# Changing a minibinder against a putative secreted protein

The target, a putative secreted protein from Bilateria: MLPVMYAICLDLRLLATRCEAGAPGPLLEKAAECLMGCFRVCAADNRSADKDTKRLGMLLLVNQLFKVYFRINKLHLCKPLIRAIESSSFRDHFPLAQQITYKYFSFIYKIIN

The starting minibinder, 89 residues long: NSKKEKKKLKKIRDMMLSLTEEMIEEIEEEIEDLKGDDEDKKEKKKLKKKLKGLKKQRDLMKKRVKKSDDLEDQFDIAMEFFDALEAIV

Predicted complex (target, then binder):
Amino acid sequence: MLPVMYAICLDLRLLATRCEAGAPGPLLEKAAECLMGCFRVCAADNRSADKDTKRLGMLLLVNQLFKVYFRINKLHLCKPLIRAIESSSFRDHFPLAQQITYKYFSFIYKIIN
Amino acid sequence: NSKKEKKKLKKIRDMMLSLTEEMIEEIEEEIEDLKGDDEDKKEKKKLKKKLKGLKKQRDLMKKRVKKSDDLEDQFDIAMEFFDALEAIV
Repeated sequence: MLPVMYAICLDLRLLATRCEAGAPGPLLEKAAECLMGCFRVCAADNRSADKDTKRLGMLLLVNQLFKVYFRINKLHLCKPLIRAIESSSFRDHFPLAQQITYKYFSFIYKIIN
Repeated sequence: NSKKEKKKLKKIRDMMLSLTEEMIEEIEEEIEDLKGDDEDKKEKKKLKKKLKGLKKQRDLMKKRVKKSDDLEDQFDIAMEFFDALEAIV
């Protein structure tokens, strides 16, 4: 069910972005809470040593969270996400597009902050 | 301060362009590594379709960032671009 949750969270972020284009508000805050909840589930999956689990969804969620946090100007919340990805032993297993997106936002975070 | 901000804006723009070209080059190399057997022909068609879409999005992004002198506008351009990439790849 994690792919379904991703689709719902993505739709919520995109809709909230359109509805709150002039001023970030409660919808973008709710999208961040939902995305962070999904991320915690993926990051906490240690029940099996199997590489095909919820951990594979971590980078997709981090990139979605970057997009929300940059819009609502809560960039300080990006630091724990970056630490989680940088400490991961399976960084090279993520799809190329996700890796490129991550490199861009993490680079911007370092320059601005 | 103004000079320092312009330097940061240039670095941000250059990074987005550089990362995009790296991705295009990796896909092109993947296509070149494929032979002409039946399974490779199907995969090659998939990659060429994705590459065509990616190059179109890169060209649109390059046009938009060239006209932009504002950091917030550059973030908007980048977010739309990476959303489009994720839909393609």

The site is mostly helical. The target offers a largely hydrophobic surface, including F70, L96, I100, Y104, F105, F107, I108, I111 and I112, together with positively charged R13, K67, R71 and K103. The binder meets it with helix 1 (including positions 8 to 26) and helix 3 (including 71 to 87).

All structures and shifts in binding here are computed, not measured. Each mutant is built from the incumbent, the best design so far, and compared with it. Changes are always in the binder.

## M79I

Q: Binder M79, in helix 3, lies against target K67, R71 and F105. How would you characterise the effect of M79I on binding?

A: Favourable: predicted binding improves, and this mutant becomes the incumbent. I79 touches the same residues, so the contacts alone do not explain the gain. A stiffer, branched side chain may lose less freedom on binding.

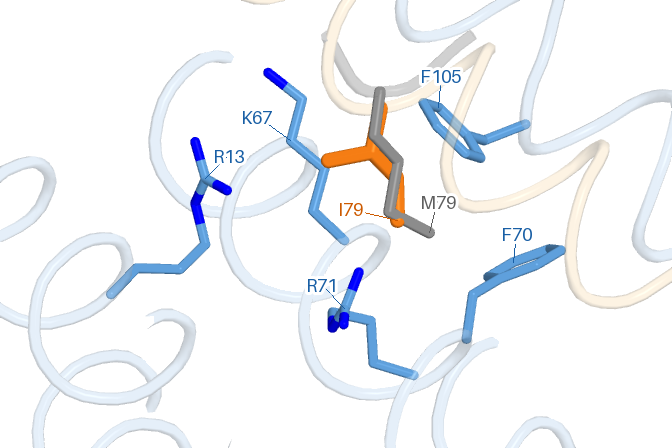
M79I beside target K67, R71 and F105, with the old side chain gray, the new one orange and target residues blue. These views use one predicted model apiece and draw its polar contacts as dashes; the text follows the consensus of the predictions, so the two can differ.

## K11M, I12V, M16G and L19S

Q: In helix 1, K11 touches target I111, I12 meets target Y104 and I108, M16 meets Y104, and L19 rests on I100, K103 and Y104. What do K11M, I12V, M16G and L19S do to complex formation?

A: It is predicted to be about unaffected, so the incumbent stays. The smaller side chains lose contact, but M11 adds target F107, and binder M15 and E22 find new partners, perhaps compensating.

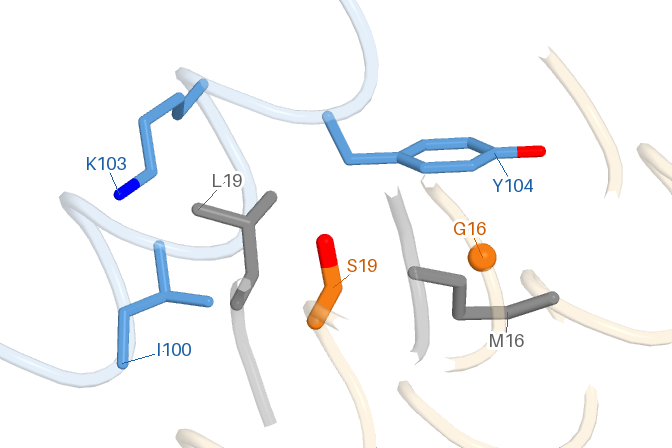
L19S and M16G near target I100, K103 and Y104.

## L19R, E22R and L71I

Q: L19 covers target I100, K103 and Y104, E22 forms a salt bridge with target K103, and binder L71 grazes target I112. Are L19R, E22R and L71I tolerated without loss of affinity?

A: No, predicted affinity falls sharply. R19 keeps only target I100, R22 has no lasting partner, and I71 still grazes I112. Placing arginines near positive K103 probably replaces attraction with repulsion.

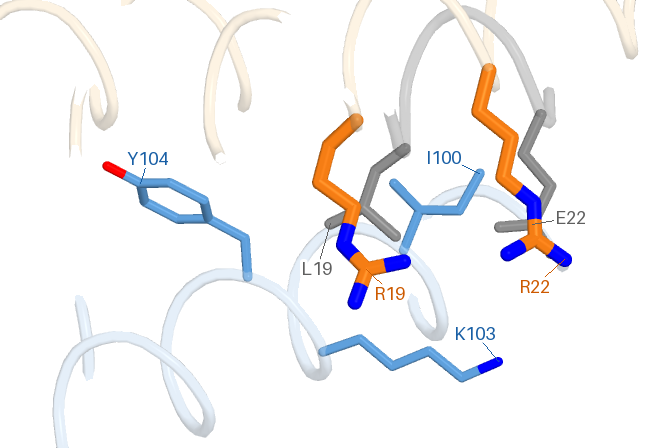
L19R and E22R with target I100, K103 and Y104.

## I12Q, M15K, L71V and F75Y

Q: I12 touches target Y104 and I108, M15 meets target F107, L71 brushes I112, and F75 sits against F70, I108 and I112. Do I12Q, M15K, L71V and F75Y do anything to binding?

A: Yes, they strengthen predicted binding, and all are carried forward. K15 reaches target Y104 as well as F107, Q12 keeps I108, Y75 keeps F70 and I112, and V71 has no stable contact. Lysine may suit the aromatic rings, but no single change can be credited.

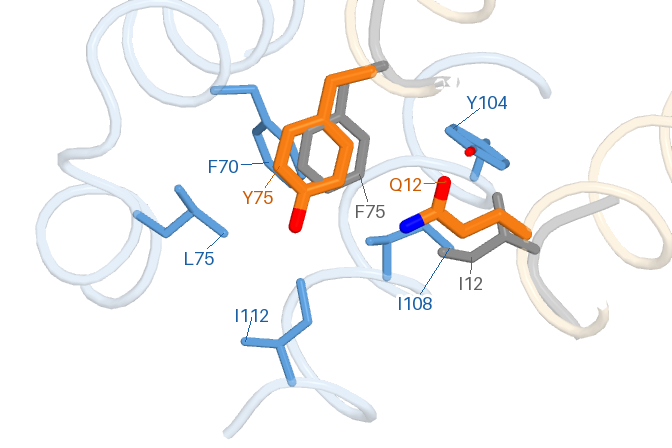
F75Y and I12Q among target F70, Y104, I108 and I112.

## F82Y

Q: F82, in helix 3, nestles among target I100, T101, Y104 and F105. Does the F82Y mutant bind less or more avidly than the incumbent?

A: Far less avidly, by prediction, and it cannot be placed reliably on the target. Only a hydroxyl is added, suggesting that this spot lacks room for it or penalises burying a polar group.

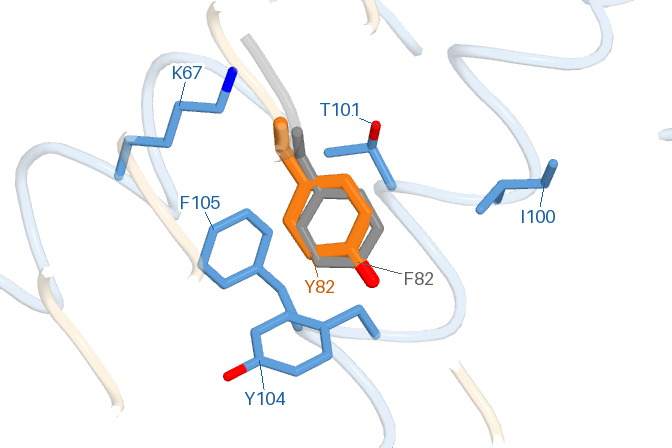
F82Y with target I100, T101, Y104 and F105.

## K11V

Q: K11, in helix 1, leans on target I111. What is the effect of K11V?

A: Neutral: modelled binding is essentially unaltered, and K11 stays. V11 touches target F107 instead of I111, apparently an even trade.

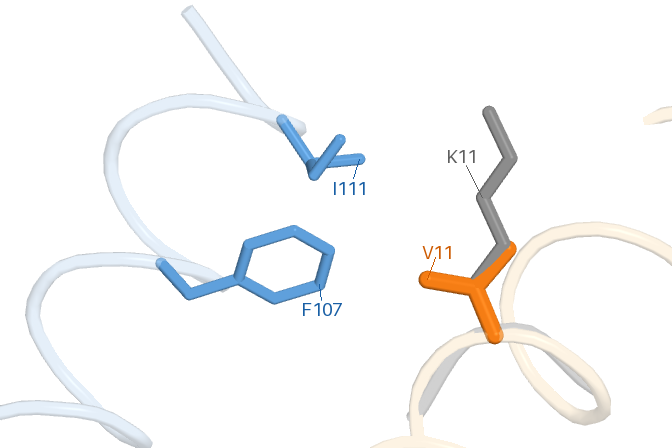
K11V beside target F107 and I111.

## L19R, D76W and E80R

Q: L19 contacts target I100, K103 and Y104. In helix 3, D76 pairs with target R71, while E80 has no regular partner. How does complex formation fare with L19R, D76W and E80R?

A: It is predicted to be strongly disfavoured, with no dependable binding arrangement. Removing a salt bridge and making the binder more positive against a positive site are plausible causes.

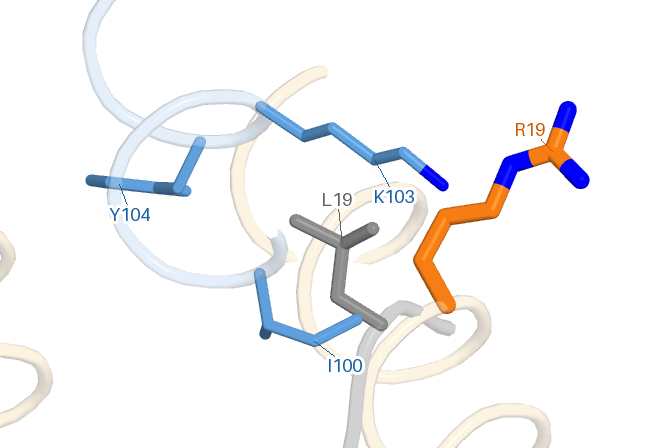
L19R, laid onto the earlier design's pose, near target I100, K103 and Y104.

## M16N, L19F and E22Q

Q: M16 touches target Y104, L19 touches target I100, K103 and Y104, and E22 pairs with K103. Can the binder take M16N, L19F and E22Q without losing affinity?

A: No, much of the predicted affinity is lost, and the binder's placement becomes uncertain. Polar N16, bulky F19 and uncharged Q22 could each weaken the fit of helix 1.

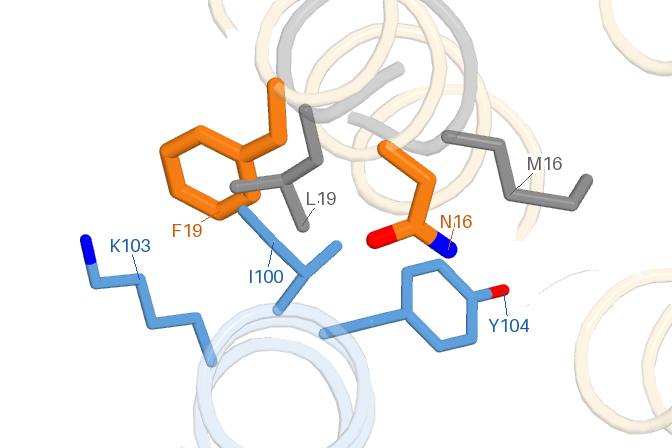
L19F and M16N, superimposed on the earlier design's pose, with target I100, K103 and Y104.

## Q12I, I79V, F82M and A87L

Q: Q12 meets target I108; I79 meets target K67, R71 and F105; F82 meets I100, T101, Y104 and F105. Binder A87 has no lasting contact. Do Q12I, I79V, F82M and A87L affect binding at all?

A: Yes, they greatly weaken it in the prediction. I12 regains target Y104, but V79 keeps only K67, M82 loses I100, and L87 stays unengaged. Thinner packing along helix 3 is a likely cause, and binder E22 also loses its salt bridge.

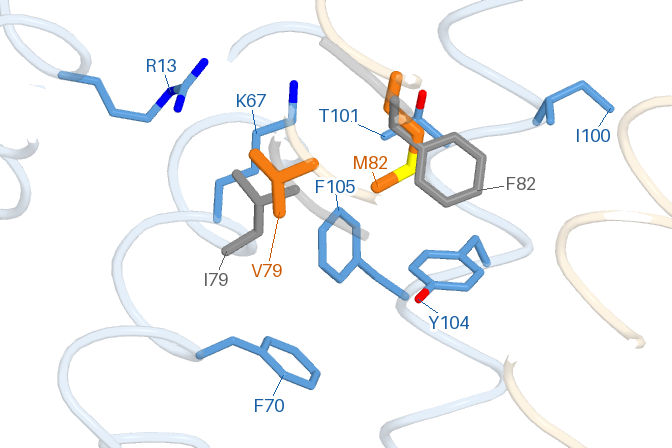
F82M and I79V with target K67, I100, T101, Y104 and F105.

## E26D, Y75R and I79Q

Q: E26 rests on target L96, Y75 on target F70 and I112, and I79 on K67, R71 and F105. With E26D, Y75R and I79Q, is binding less or more avid?

A: Much less avid, as modelled, and the binder sits differently. D26 pairs with target K103, but neither R75 nor Q79 holds on to the target. These polar replacements probably suit the hydrophobic surface poorly.

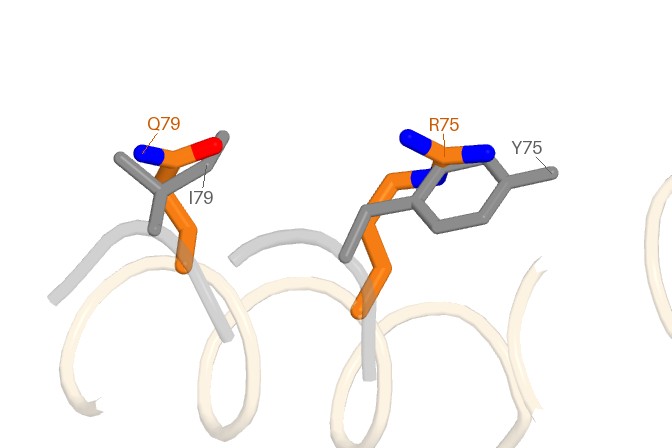
I79Q and Y75R, with the old binder laid onto the new pose and no target residue near enough to draw.

## L19A, M23L and Y75F

Q: L19 lies on target I100, K103 and Y104, M23 on target L96 and A97, and Y75 on F70 and I112. Are L19A, M23L and Y75F tolerated?

A: No, computed affinity drops steeply. A19 only skims target I100, L23 loses A97, and binder E22 loses its salt bridge, while F75 keeps the tyrosine's partners. Helix 1 seems the likelier cause. Serine at 19 is tolerated in an earlier combination, so the cost of a small residue may depend on its neighbours.

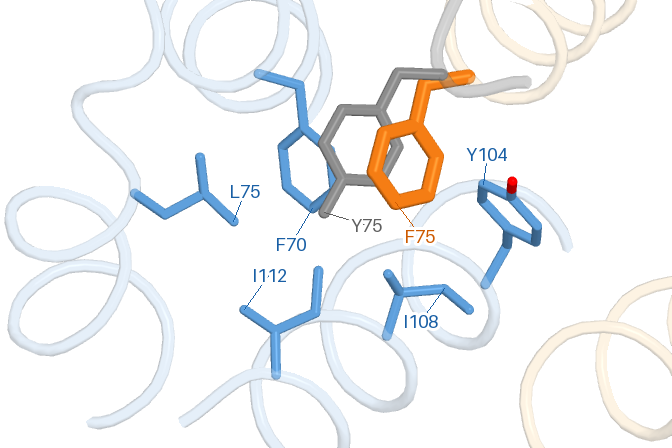
Y75F near target F70, L75, I108 and I112.

## Q12F, E72D and F82I

Q: Q12 touches target I108, E72 brushes target loop residue N73, and F82 sits among I100, T101, Y104 and F105. How would you characterise Q12F, E72D and F82I?

A: Very unfavourable: predicted binding suffers badly, and no trustworthy complex emerges. Losing the flat ring at 82 may matter, though added bulk at 12 could too.

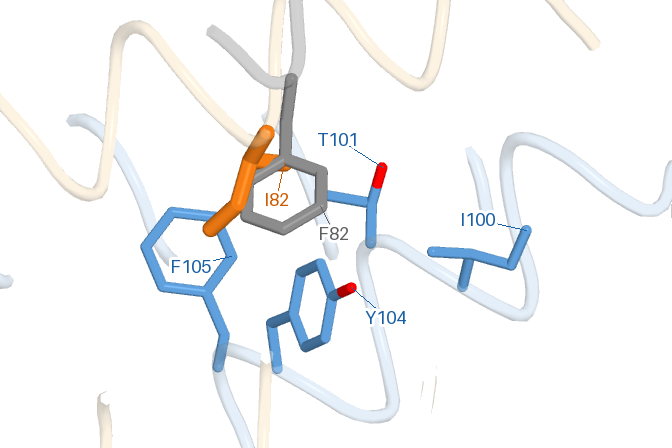
F82I with target I100, T101, Y104 and F105.

## K11I, D40S and E72Q

Q: K11 touches target I111, D40 in helix 2 has no stable target contact, and E72 grazes target N73. What do you predict for complex formation with K11I, D40S and E72Q?

A: It is predicted to be favoured, making this the incumbent. I11 spans target F107 and I111, Q72 hydrogen-bonds to the backbone of target F70 and R71, and S40 remains unengaged. Binder I79 gains target F70, while Q12 loses I108. Broader packing and the hydrogen bonds may both help.

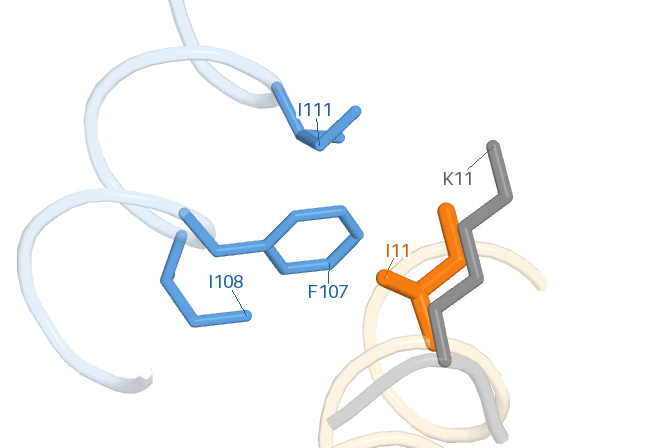
K11I beside target F107, I108 and I111.

## D76E, I79Y and E86D

Q: D76 pairs with target R71, and I79 touches target K67, F70, R71 and F105. E86 pairs with target K67, touches A97 and Q98, and hydrogen-bonds to T101. Does affinity survive D76E, I79Y and E86D?

A: No, the predicted loss is large. E76 keeps its salt bridge, but Y79 loses target R71, and D86 makes only glancing contacts. Aspartate may be too short at 86, and tyrosine too bulky at 79.

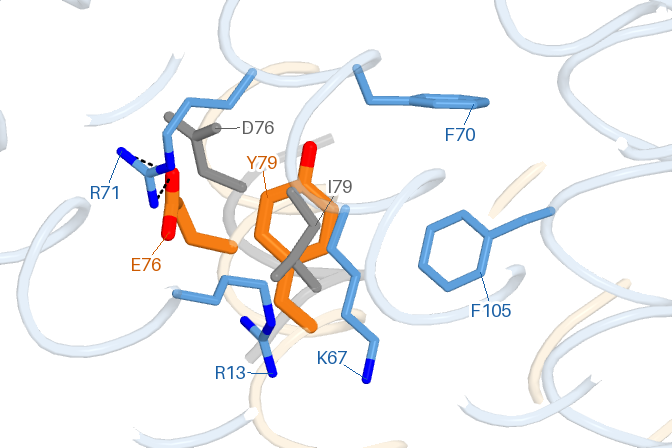
I79Y and D76E with target K67, F70, R71 and F105.

## F82H

Q: F82 is still set against target I100, T101, Y104 and F105. Does F82H do anything to binding?

A: Yes, it is expected to weaken it greatly. H82 keeps those neighbours and even hydrogen-bonds to target T101. That bond probably fails to repay the cost of burying a more polar ring, which also fits the F82Y result.

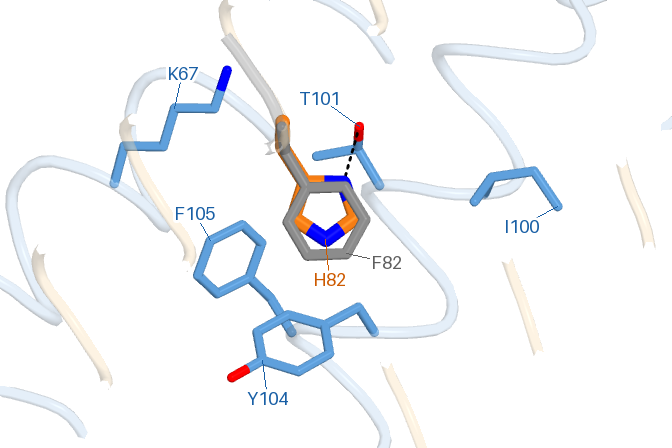
F82H among target I100, T101, Y104 and F105.

## D83V

Q: D83, in helix 3, forms salt bridges with target R13 and K67. Does D83V bind less or more avidly than the incumbent?

A: Far less avidly in the prediction. V83 makes no lasting contact, and the binder shifts position. The salt bridges likely help to orient helix 3.

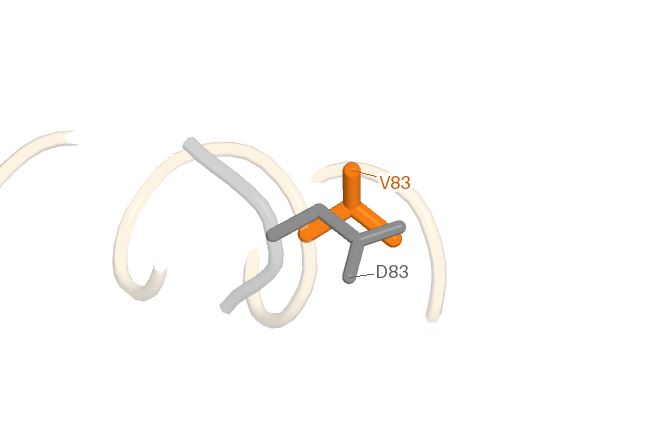
D83V, with the old binder overlaid on the new pose and no target residue close enough to show.

## Y75F

Q: Binder Y75 lies against target F70, L75 and I112. What is the effect of Y75F alone?

A: Neutral: predicted binding is about the same, and Y75 stays. F75 has the same partners, so the hydroxyl seems dispensable. This also points to L19A, M23L or both as the trouble in the earlier mutant containing Y75F.

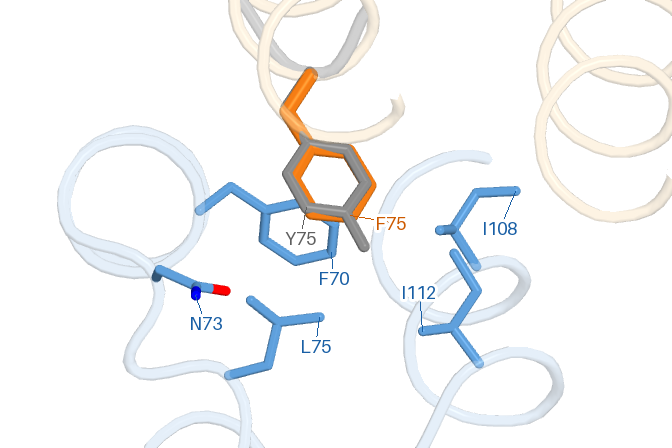
Y75F with target F70, N73, L75, I108 and I112.

## The final design and what the target wants

The best design carries K11I, I12Q, M15K, D40S, L71V, E72Q, F75Y and M79I. It is predicted to bind far better than the start, with a confidently modelled interface.

Its sequence: NSKKEKKKLKIQRDKMLSLTEEMIEEIEEEIEDLKGDDESKKEKKKLKKKLKGLKKQRDLMKKRVKKSDDVQDQYDIAIEFFDALEAIV

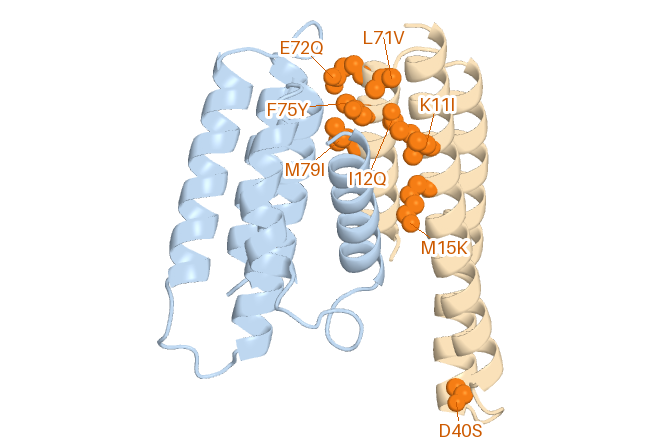
The whole final complex, with the target pale blue, the binder pale orange and side chains that differ from the start as orange spheres.

The predictions favour a hydrophobic face on helix 3, flanked by acids. Single changes give the clearest evidence: phenylalanine at 82 against target I100, T101, Y104 and F105, aspartate at 83 for target R13 and K67, and isoleucine over methionine at 79. Either phenylalanine or tyrosine serves at 75.

Combined changes give less certain support to binder E22, D76 and E86, which pair with target K103, R71 and K67 respectively, and to Q72, whose amide reaches the target backbone. On helix 1, the favoured design sets I11 and K15 around target F107, and hydrophobic M16, L19 and M23 along the target helix from Y104 to L96.

The predictions argue against polar rings at 82 and against replacing the acid at 83 with valine. More tentatively, they disfavour non-aromatic residues at 82, arginine near target K103, glutamine or tyrosine at 79, and a shorter acid at 86.